# Mutating a minibinder against LptC

The target is the lipopolysaccharide export system protein LptC.

Target sequence: MNKRQAIPYALLLIAFLTWLYLKPQDELAVLAEHHPSYIAYNLDNTHYDETGKITHKTYATKAISYSDKEITIFENPKVILYITNEQDNSVTTWQVTAQNGTLSENNKLLLFGDVWVKNLSLDQLVQTMNTEKMTVLLAEKELSSQLLVHWQGPQMKQQGIGMWASLASEELIVKKQVKSVYLNENK

Starting minibinder: MEIYRIEERSEDGSTVRLYVRNEETGKTRTLVLTRDEPEAAIFFEVGVGVTLELSDELAAALAARAEE

Modelled complex:
Amino acid sequence: MNKRQAIPYALLLIAFLTWLYLKPQDELAVLAEHHPSYIAYNLDNTHYDETGKITHKTYATKAISYSDKEITIFENPKVILYITNEQDNSVTTWQVTAQNGTLSENNKLLLFGDVWVKNLSLDQLVQTMNTEKMTVLLAEKELSSQLLVHWQGPQMKQQGIGMWASLASEELIVKKQVKSVYLNENK
Amino acid sequence: MEIYRIEERSEDGSTVRLYVRNEETGKTRTLVLTRDEPEAAIFFEVGVGVTLELSDELAAALAARAEE
């Protein structure tokens, strides 16, 4: 069993590198001392508001929940956000995917590893966004990243460092560099 | 350890039916829970067809309630 002898060393190296990368985040250190409340496989969850309308759907290949800490860790998360315009009842849908995610307090979703945001309705100037780390506030429908973000649509391709967006109010703010050039003929 | 799978919910959303399989013995059973049971909350948060592994503490609590 040659590969079994290498596993402890690989695990130690992975743990050390994870600690160095994430040491400002005490939550991961605490979770290493706790057993999860459950592990879900092929998660497919639909969330509704008080009127019975879908607000978002959450998919993941694996979800590890620590109920006493209100933390859930996802592998390969995919979230579908539903934004209803209350004036005309139209719905815009957005897909957010990543390699990894952490949900805290049932609202703050931290995504990291090849994060993609896509407009599935094709009704906005921006069709996709890509970055390495992004925070999603599920109830507020807000996206943010401190890193380099690329975004593009049919008639533009841009990038910037530091981004905040509200999907509900259709606002996008870039903190540094690269002005957005877009044509908004409908609104 | 036991594996839990959500098989269906009632139309009004008040109950959930679970398939339970003991991985060590291969024995299976069905468990029906209502939303007012505190140990059942997680089964109303995830979709039908999702497979779960529970902590020993939660699994024991479910077993204790089945005796009522």
């Amino acid at each position: 069993m040659n590969k079994r002898q290498a596993i402890p060393y690989a695990l130690l190296l992975i743990a050390f590198l994870t600690w160095l990368y994430l040491k400002p985040q005490d939550e991961l250190a605490v979770l290493a001392e706790h057993h999860p409340s459950y592990i879900a496989y092929n998660l497919d969850n639909t969330h509704y508001d008080e009127t019975g309308k879908i607000t978002h759907k959450t998919y993941a290949t694996k979800a590890i929940s620590y109920s006493d800490k209100e933390i859930t860790i996802f592998e390969n998360p995919k979230v579908i956000l539903y934004i209803t315009n209350e004036q005309d009842n139209s719905v815009t849908t957005w897909q957010v995917t990543a390699q990894n995610g952490t949900l805290s307090e049932n609202n703050k979703l931290l995504l990291f590893g090849d994060v993609w945001v896509k407009n599935l309705s094709l009704d906005q100037l921006v069709q996709t966004m890509n970055t390495e780390k992004m925070t999603v506030l599920l109830a507020e429908k807000e996206l943010s990243s401190q890193l380099l973000v690329h975004w593009q649509g049919p008639q533009m391709k841009q990038q910037g460092i530091g981004m905040w967006a509200s999907l509900a109010s259709e606002e996008l703010i870039v903190k540094k560099q690269v002005k957005s050039v877009y044509l908004n003929e409908n609104k | 350890m036991e594996i839990y799978r959500i098989e269906e919910r009632s139309e009004d959303g008040s109950t959930v039916r679970l398939y339970v399989r003991n991985e060590e013995t291969g024995k299976t059973r069905t468990l029906v829970l209502t939303r007012d049971e505190p140990e059942a909350a997680i089964f109303f948060e995830v979709g039908v067809g999702v497979t779960l592994e529970l902590s020993d503490e939660l699994a024991a609590a479910l077993a204790a309630r089945a005796e009522e």

Nothing here comes from a binding measurement; every structure and outcome is a prediction.

## L to K at position 52, L to E at position 58

Binder L52, in strand 4, rests against target Y38 and A40, while L58, in helix 2, makes no consistent contact. In silico, the pair should lower affinity. The mutant cannot be placed reliably on the target. A charge may suit the Y38 and A40 patch poorly, but the two mutations cannot be separated. The starting design remains the current lead.

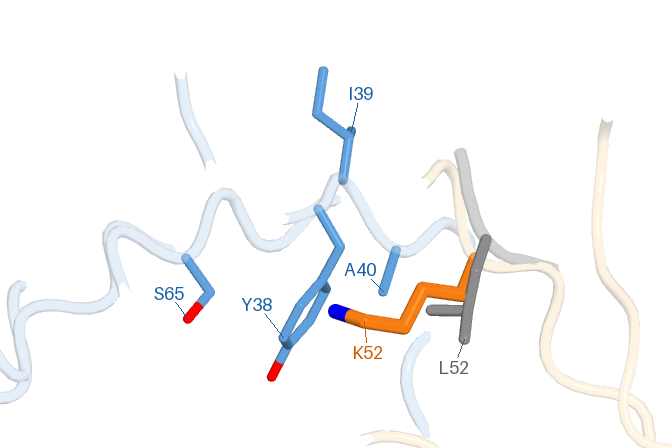
L to K at position 52, overlaid on the earlier pose near target Y38, I39 and A40, with the old side chain gray, the new one orange and target residues blue. Only one of the repeated predictions is pictured each time, with dashes for its possible hydrogen bonds; the text follows the consensus of the predictions, so the two can differ.

## E to F at position 45

Binder E45, in helix 1, hydrogen bonds through its backbone to target N45. The verdict on this mutant is that it is predicted to bind worse, so it is dropped. No dependable binding geometry emerges. An aromatic ring may be too bulky or too nonpolar for this spot.

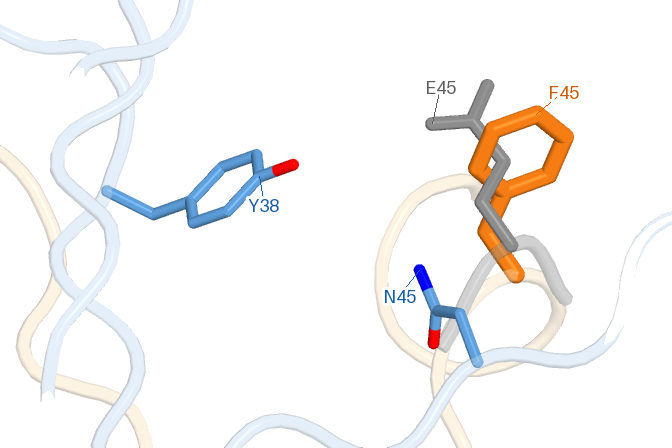
E to F at position 45, with target Y38 and N45.

## S to L at position 55

Binder S55, in a loop, touches target S37 and pairs with it backbone to backbone. With L here, predicted binding deteriorates versus the current lead, which stays. The mutant's placement is uncertain. A small polar residue probably fits this end of the pairing better than a branched hydrocarbon.

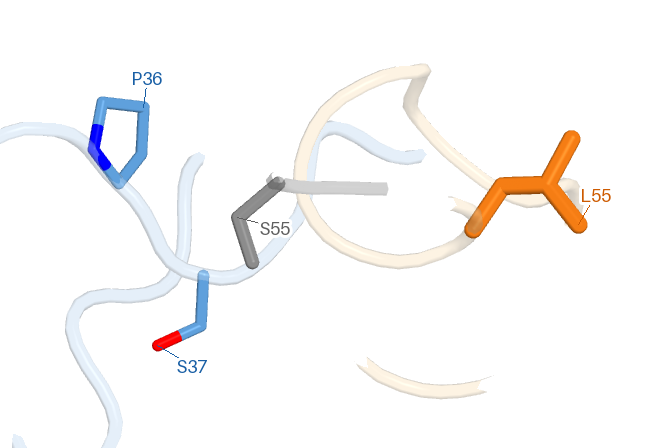
S to L at position 55, overlaid on the earlier pose near target P36 and S37.

## V to L at position 50

Binder V50, in the loop before strand 4, leans on target L43. In silico, L should lower affinity, and V stays. The mutant finds no clear way to sit on the target. Both residues are hydrophobic, so shape is the likelier issue: L is longer and branches farther from the backbone.

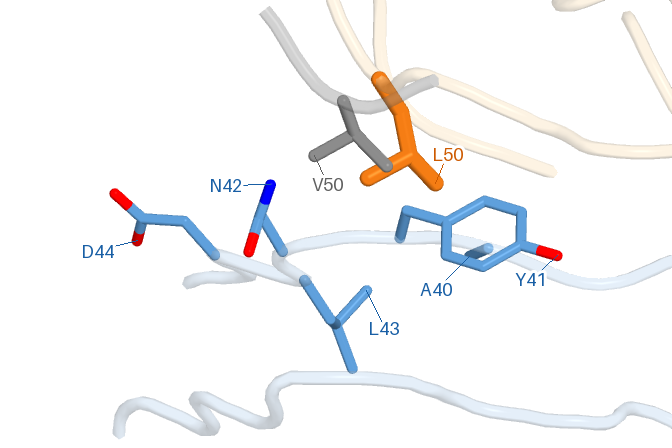
V to L at position 50, with target N42, L43 and D44.

## V to T at position 50

The same binder V50, against target L43, now becomes T. This mutant is expected to bind better and becomes the current lead.

T50 keeps the L43 contact and hydrogen bonds to the backbone of target N42 and D44. T has nearly the shape of V, so it probably adds a useful hydroxyl without needing more room. Binder E45 now reaches target N45 with its side chain instead of its backbone and engages T46, while binder V46 and L52 lose touch with target L43 and Y38, respectively.

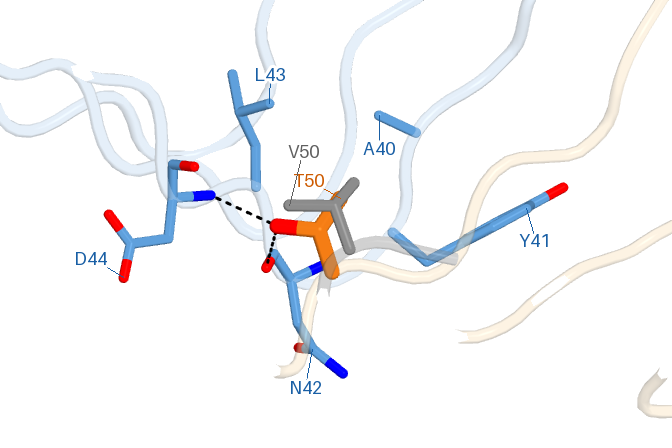
V to T at position 50, with target N42, L43 and D44.

## E to T at position 45, E to D at position 53

Binder E45 hydrogen bonds to target N45 and H47, lies against N45 and T46, and pairs with the T46 backbone. Binder E53, in strand 4, lies against target I39, pairs with its backbone and hydrogen bonds to Y41. With both mutations, predicted binding improves greatly, and both are carried forward.

T45 retains only the bonds to target N45 and T46, and D53 only the pairing with I39. Binder V46, T50 and L52 gain contact with target N45, N42 and Y38, respectively, while binder T51 loses its packing with Y41. Shorter side chains may let the binder settle more snugly, though neither mutation can take the credit alone.

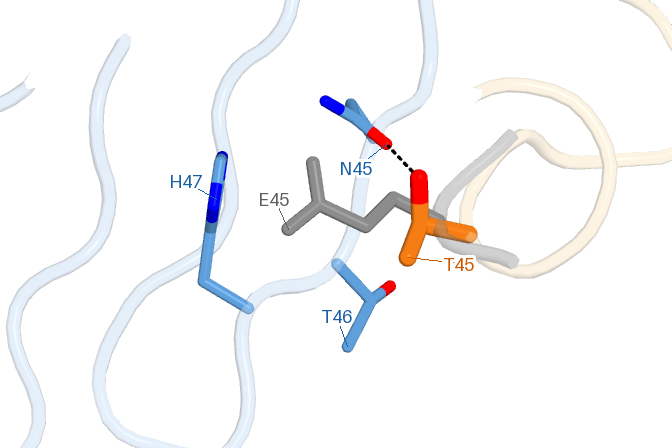
E to T at position 45, with target N45, T46 and H47.

## I to L at position 42, T to S at position 50

Binder I42, in helix 1, touches target Y38, and binder T50 lies against target N42 and L43 while bonding to the N42 and D44 backbone. In silico, these mutations should lower affinity sharply, and neither is kept. The complex is poorly defined. S retains the hydroxyl but lacks the methyl, and L moves the branch point of I, so either could spoil a close fit.

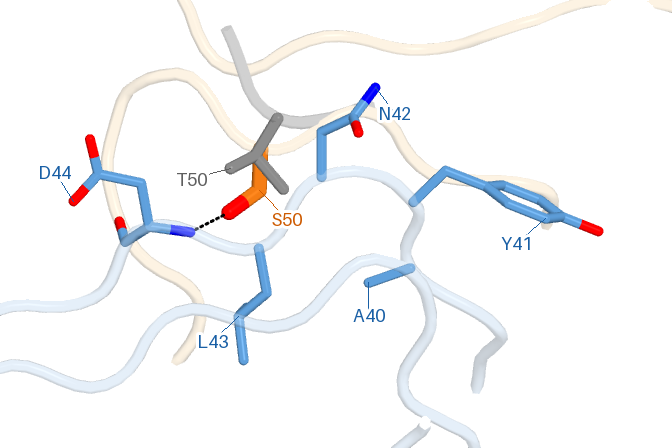
T to S at position 50, with target N42, L43 and D44.

## T to H at position 45, D to W at position 53

Binder T45 hydrogen bonds to target N45 and pairs with the T46 backbone; binder D53 pairs with the backbone of target I39. This mutant comes out with much weaker predicted binding and is set aside.

Both backbone pairings survive and W53 reaches target Y41, but H45 makes no bond to N45. Binder V46 also leaves target N45, and binder S55 loses a hydrogen bond to the S37 backbone. The larger rings may loosen both ends of the interface, with the share of each unknown.

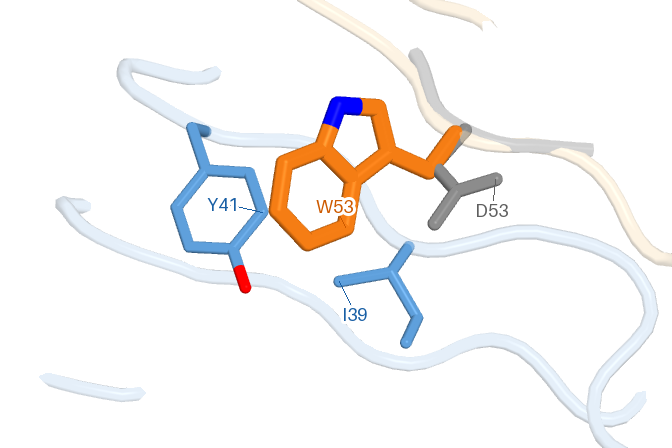
D to W at position 53, with target I39 and Y41.

## T to Y at position 51

Binder T51, in strand 4, pairs backbone to backbone with target Y41. With Y here, predicted binding deteriorates badly, so T stays. No trustworthy arrangement of the complex is found. T favors strand geometry and takes little room, whereas a ring might crowd target Y41.

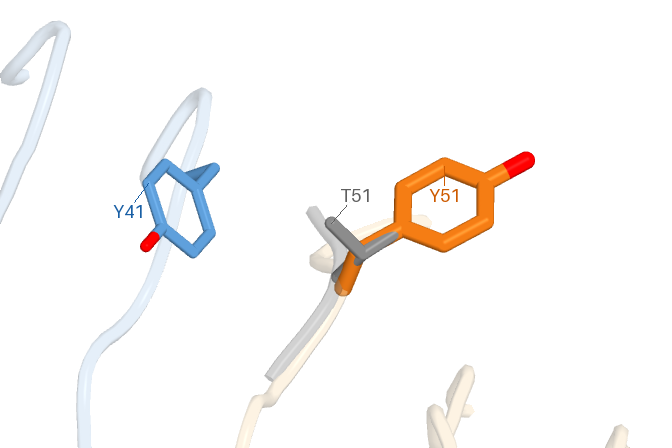
T to Y at position 51, with target Y41.

## L to F at position 52

Binder L52 sits against target Y38 and A40. In silico, F should raise affinity, and this mutant becomes the current lead.

F52 touches the same residues, while binder T45 gains contact with target Y48 and binder L58 with Y38. The broad ring probably covers the patch more fully, with the small target A40 leaving room for it.

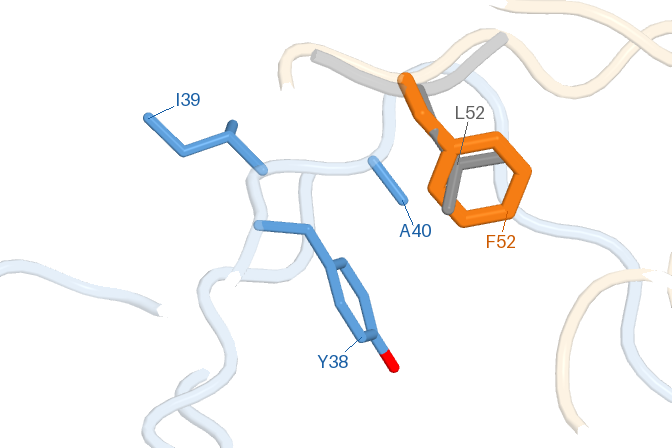
L to F at position 52, with target Y38, I39 and A40.

## L to Y at position 54

Binder L54, in strand 4, only grazes target S37 and Y38. The Y mutant is expected to bind far worse and is not kept.

Y54 does settle against target Y38, but binder L58 loses its contact there and binder S55 loses a hydrogen bond to the S37 backbone. The ring seems to win its contact by displacing its neighbors.

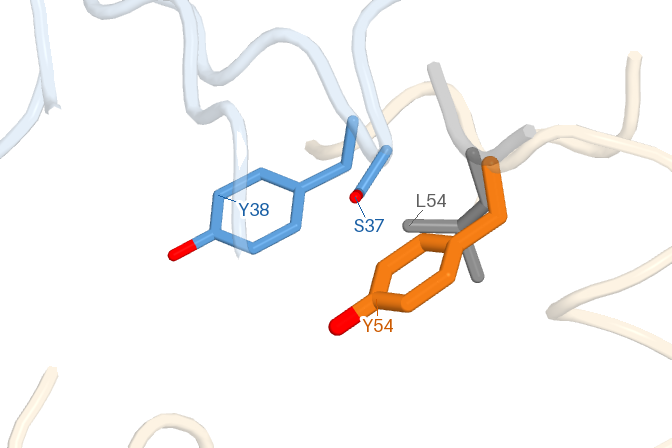
L to Y at position 54, with target S37 and Y38.

## G to M at position 47

Binder G47, in a loop, makes a backbone hydrogen bond with the backbone of target D44. With M, predicted binding deteriorates steeply, and G stays.

M47 keeps that bond and lies against D44, while binder T45 loses target Y48. These small shifts hardly explain so large a drop. The loop may need a backbone conformation that G adopts most easily.

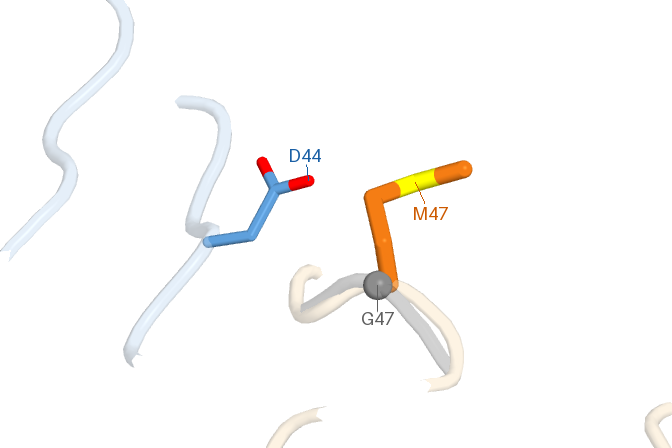
G to M at position 47, with target D44.

## F to M at position 52, S to N at position 55

Binder F52 covers target Y38 and A40, and binder S55 nestles against target S37, hydrogen bonding to its backbone. In silico, the pair should lower affinity considerably, leaving the current lead unchanged. The mutant has no credible docked position. Flexible M may replace a flat ring poorly, and N may be too large beside S37; either or both could be responsible.

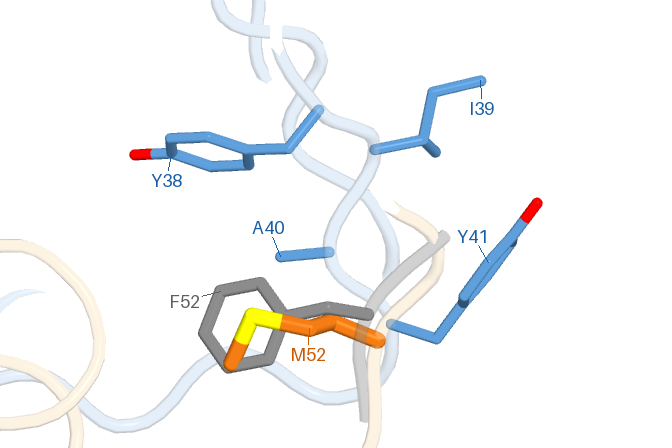
F to M at position 52, overlaid on the earlier pose near target Y38 and A40.

## D to L at position 53

Binder D53 meets the target only through its backbone pairing with I39. The L mutant is predicted to bind about the same, so the current lead keeps D.

L53 preserves the pairing and touches target Y41, while binder T45 loses target Y48. The negative charge appears dispensable, as fits a position that works mainly through its backbone.

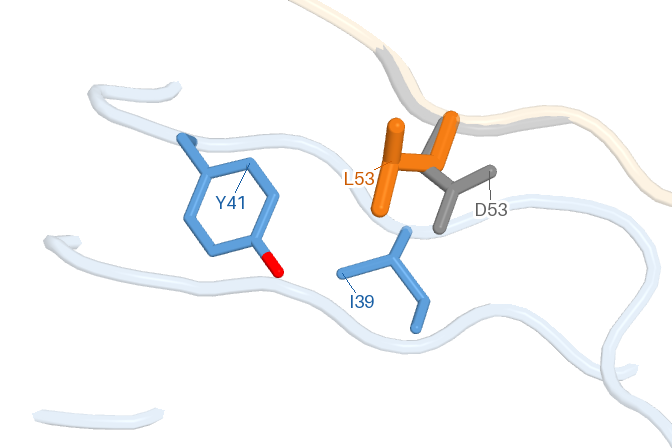
D to L at position 53, with target I39 and Y41.

## I to N at position 42, D to M at position 53

Binder I42 contacts target Y38, and binder D53 pairs with target I39. With both replaced, predicted binding deteriorates markedly, and neither mutation is kept. How the mutant would sit is unresolved. Since position 53 tolerates L, losing the hydrophobic I42 is the likelier cause, although neither mutation is tested alone.

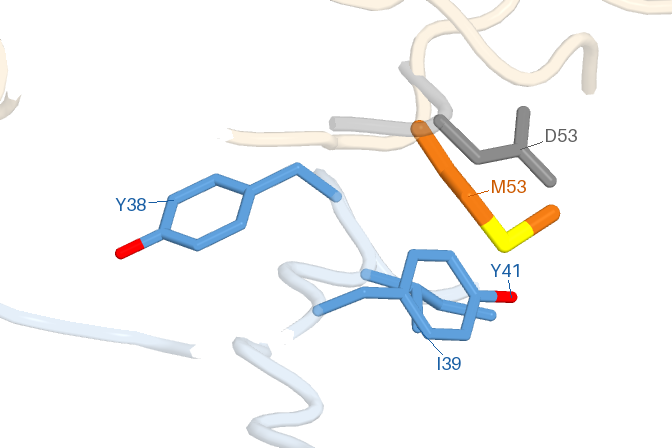
D to M at position 53, overlaid on the earlier pose near target I39 and Y41.

## F to L at position 52, E to N at position 57

Binder F52 lies on target Y38 and A40, while E57, in helix 2, has no lasting target contact. In silico, this pair should lower affinity by a wide margin, and it is discarded.

The mutant cannot be positioned with any certainty. Restoring L52 undoes an earlier gain, but previous leads dock with L there, so N57 probably contributes. Contacts do not explain this; N may destabilize the helix.

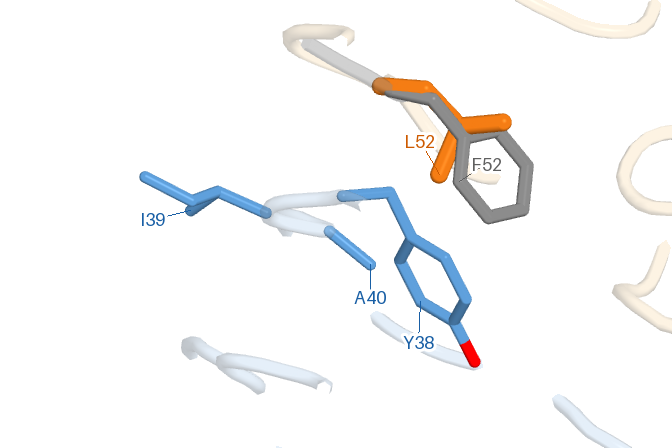
F to L at position 52, with target Y38, I39 and A40.

## The final design

The best design carries E to T at position 45, V to T at position 50, L to F at position 52 and E to D at position 53. It is predicted to bind far better than the start, with a confidently modelled interface.

Final sequence: MEIYRIEERSEDGSTVRLYVRNEETGKTRTLVLTRDEPEAAIFFTVGVGTTFDLSDELAAALAARAEE

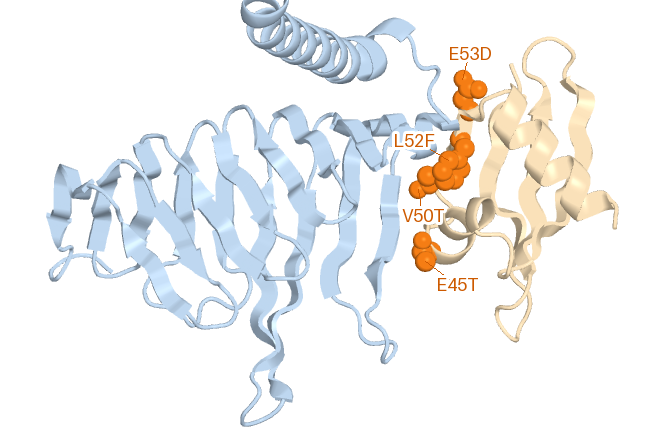
The whole final complex, with the target pale blue, the binder pale orange and the mutated side chains as orange spheres.

## What LptC wants from a binder

The predictions favor a binder that pairs backbone to backbone along the target stretch from S37 to T46. Binder S55, D53, T51, G47 and T45 meet target S37, I39, Y41, D44 and T46, respectively.

Target Y38 is best met by a hydrophobic cluster of binder I42, F52 and L58, with the aromatic ring at position 52 also covering target A40. Binder position 50 favors T, whose compact branched shape fits target L43 while its hydroxyl can bond to the nearby backbone. Near target N45, the favored design has a small polar residue at position 45, supported by binder V46. Position 53 accepts either D or L.

The predictions disfavor larger side chains at binder positions 47, 50, 51, 54 and 55, and rings at position 45, although H is tried only in a pair. Mutants that put a charge at position 52 or replace I42 also fare poorly, again only in pairs. A new contact is no gain in itself if it unsettles the backbone pairing or the cluster on target Y38.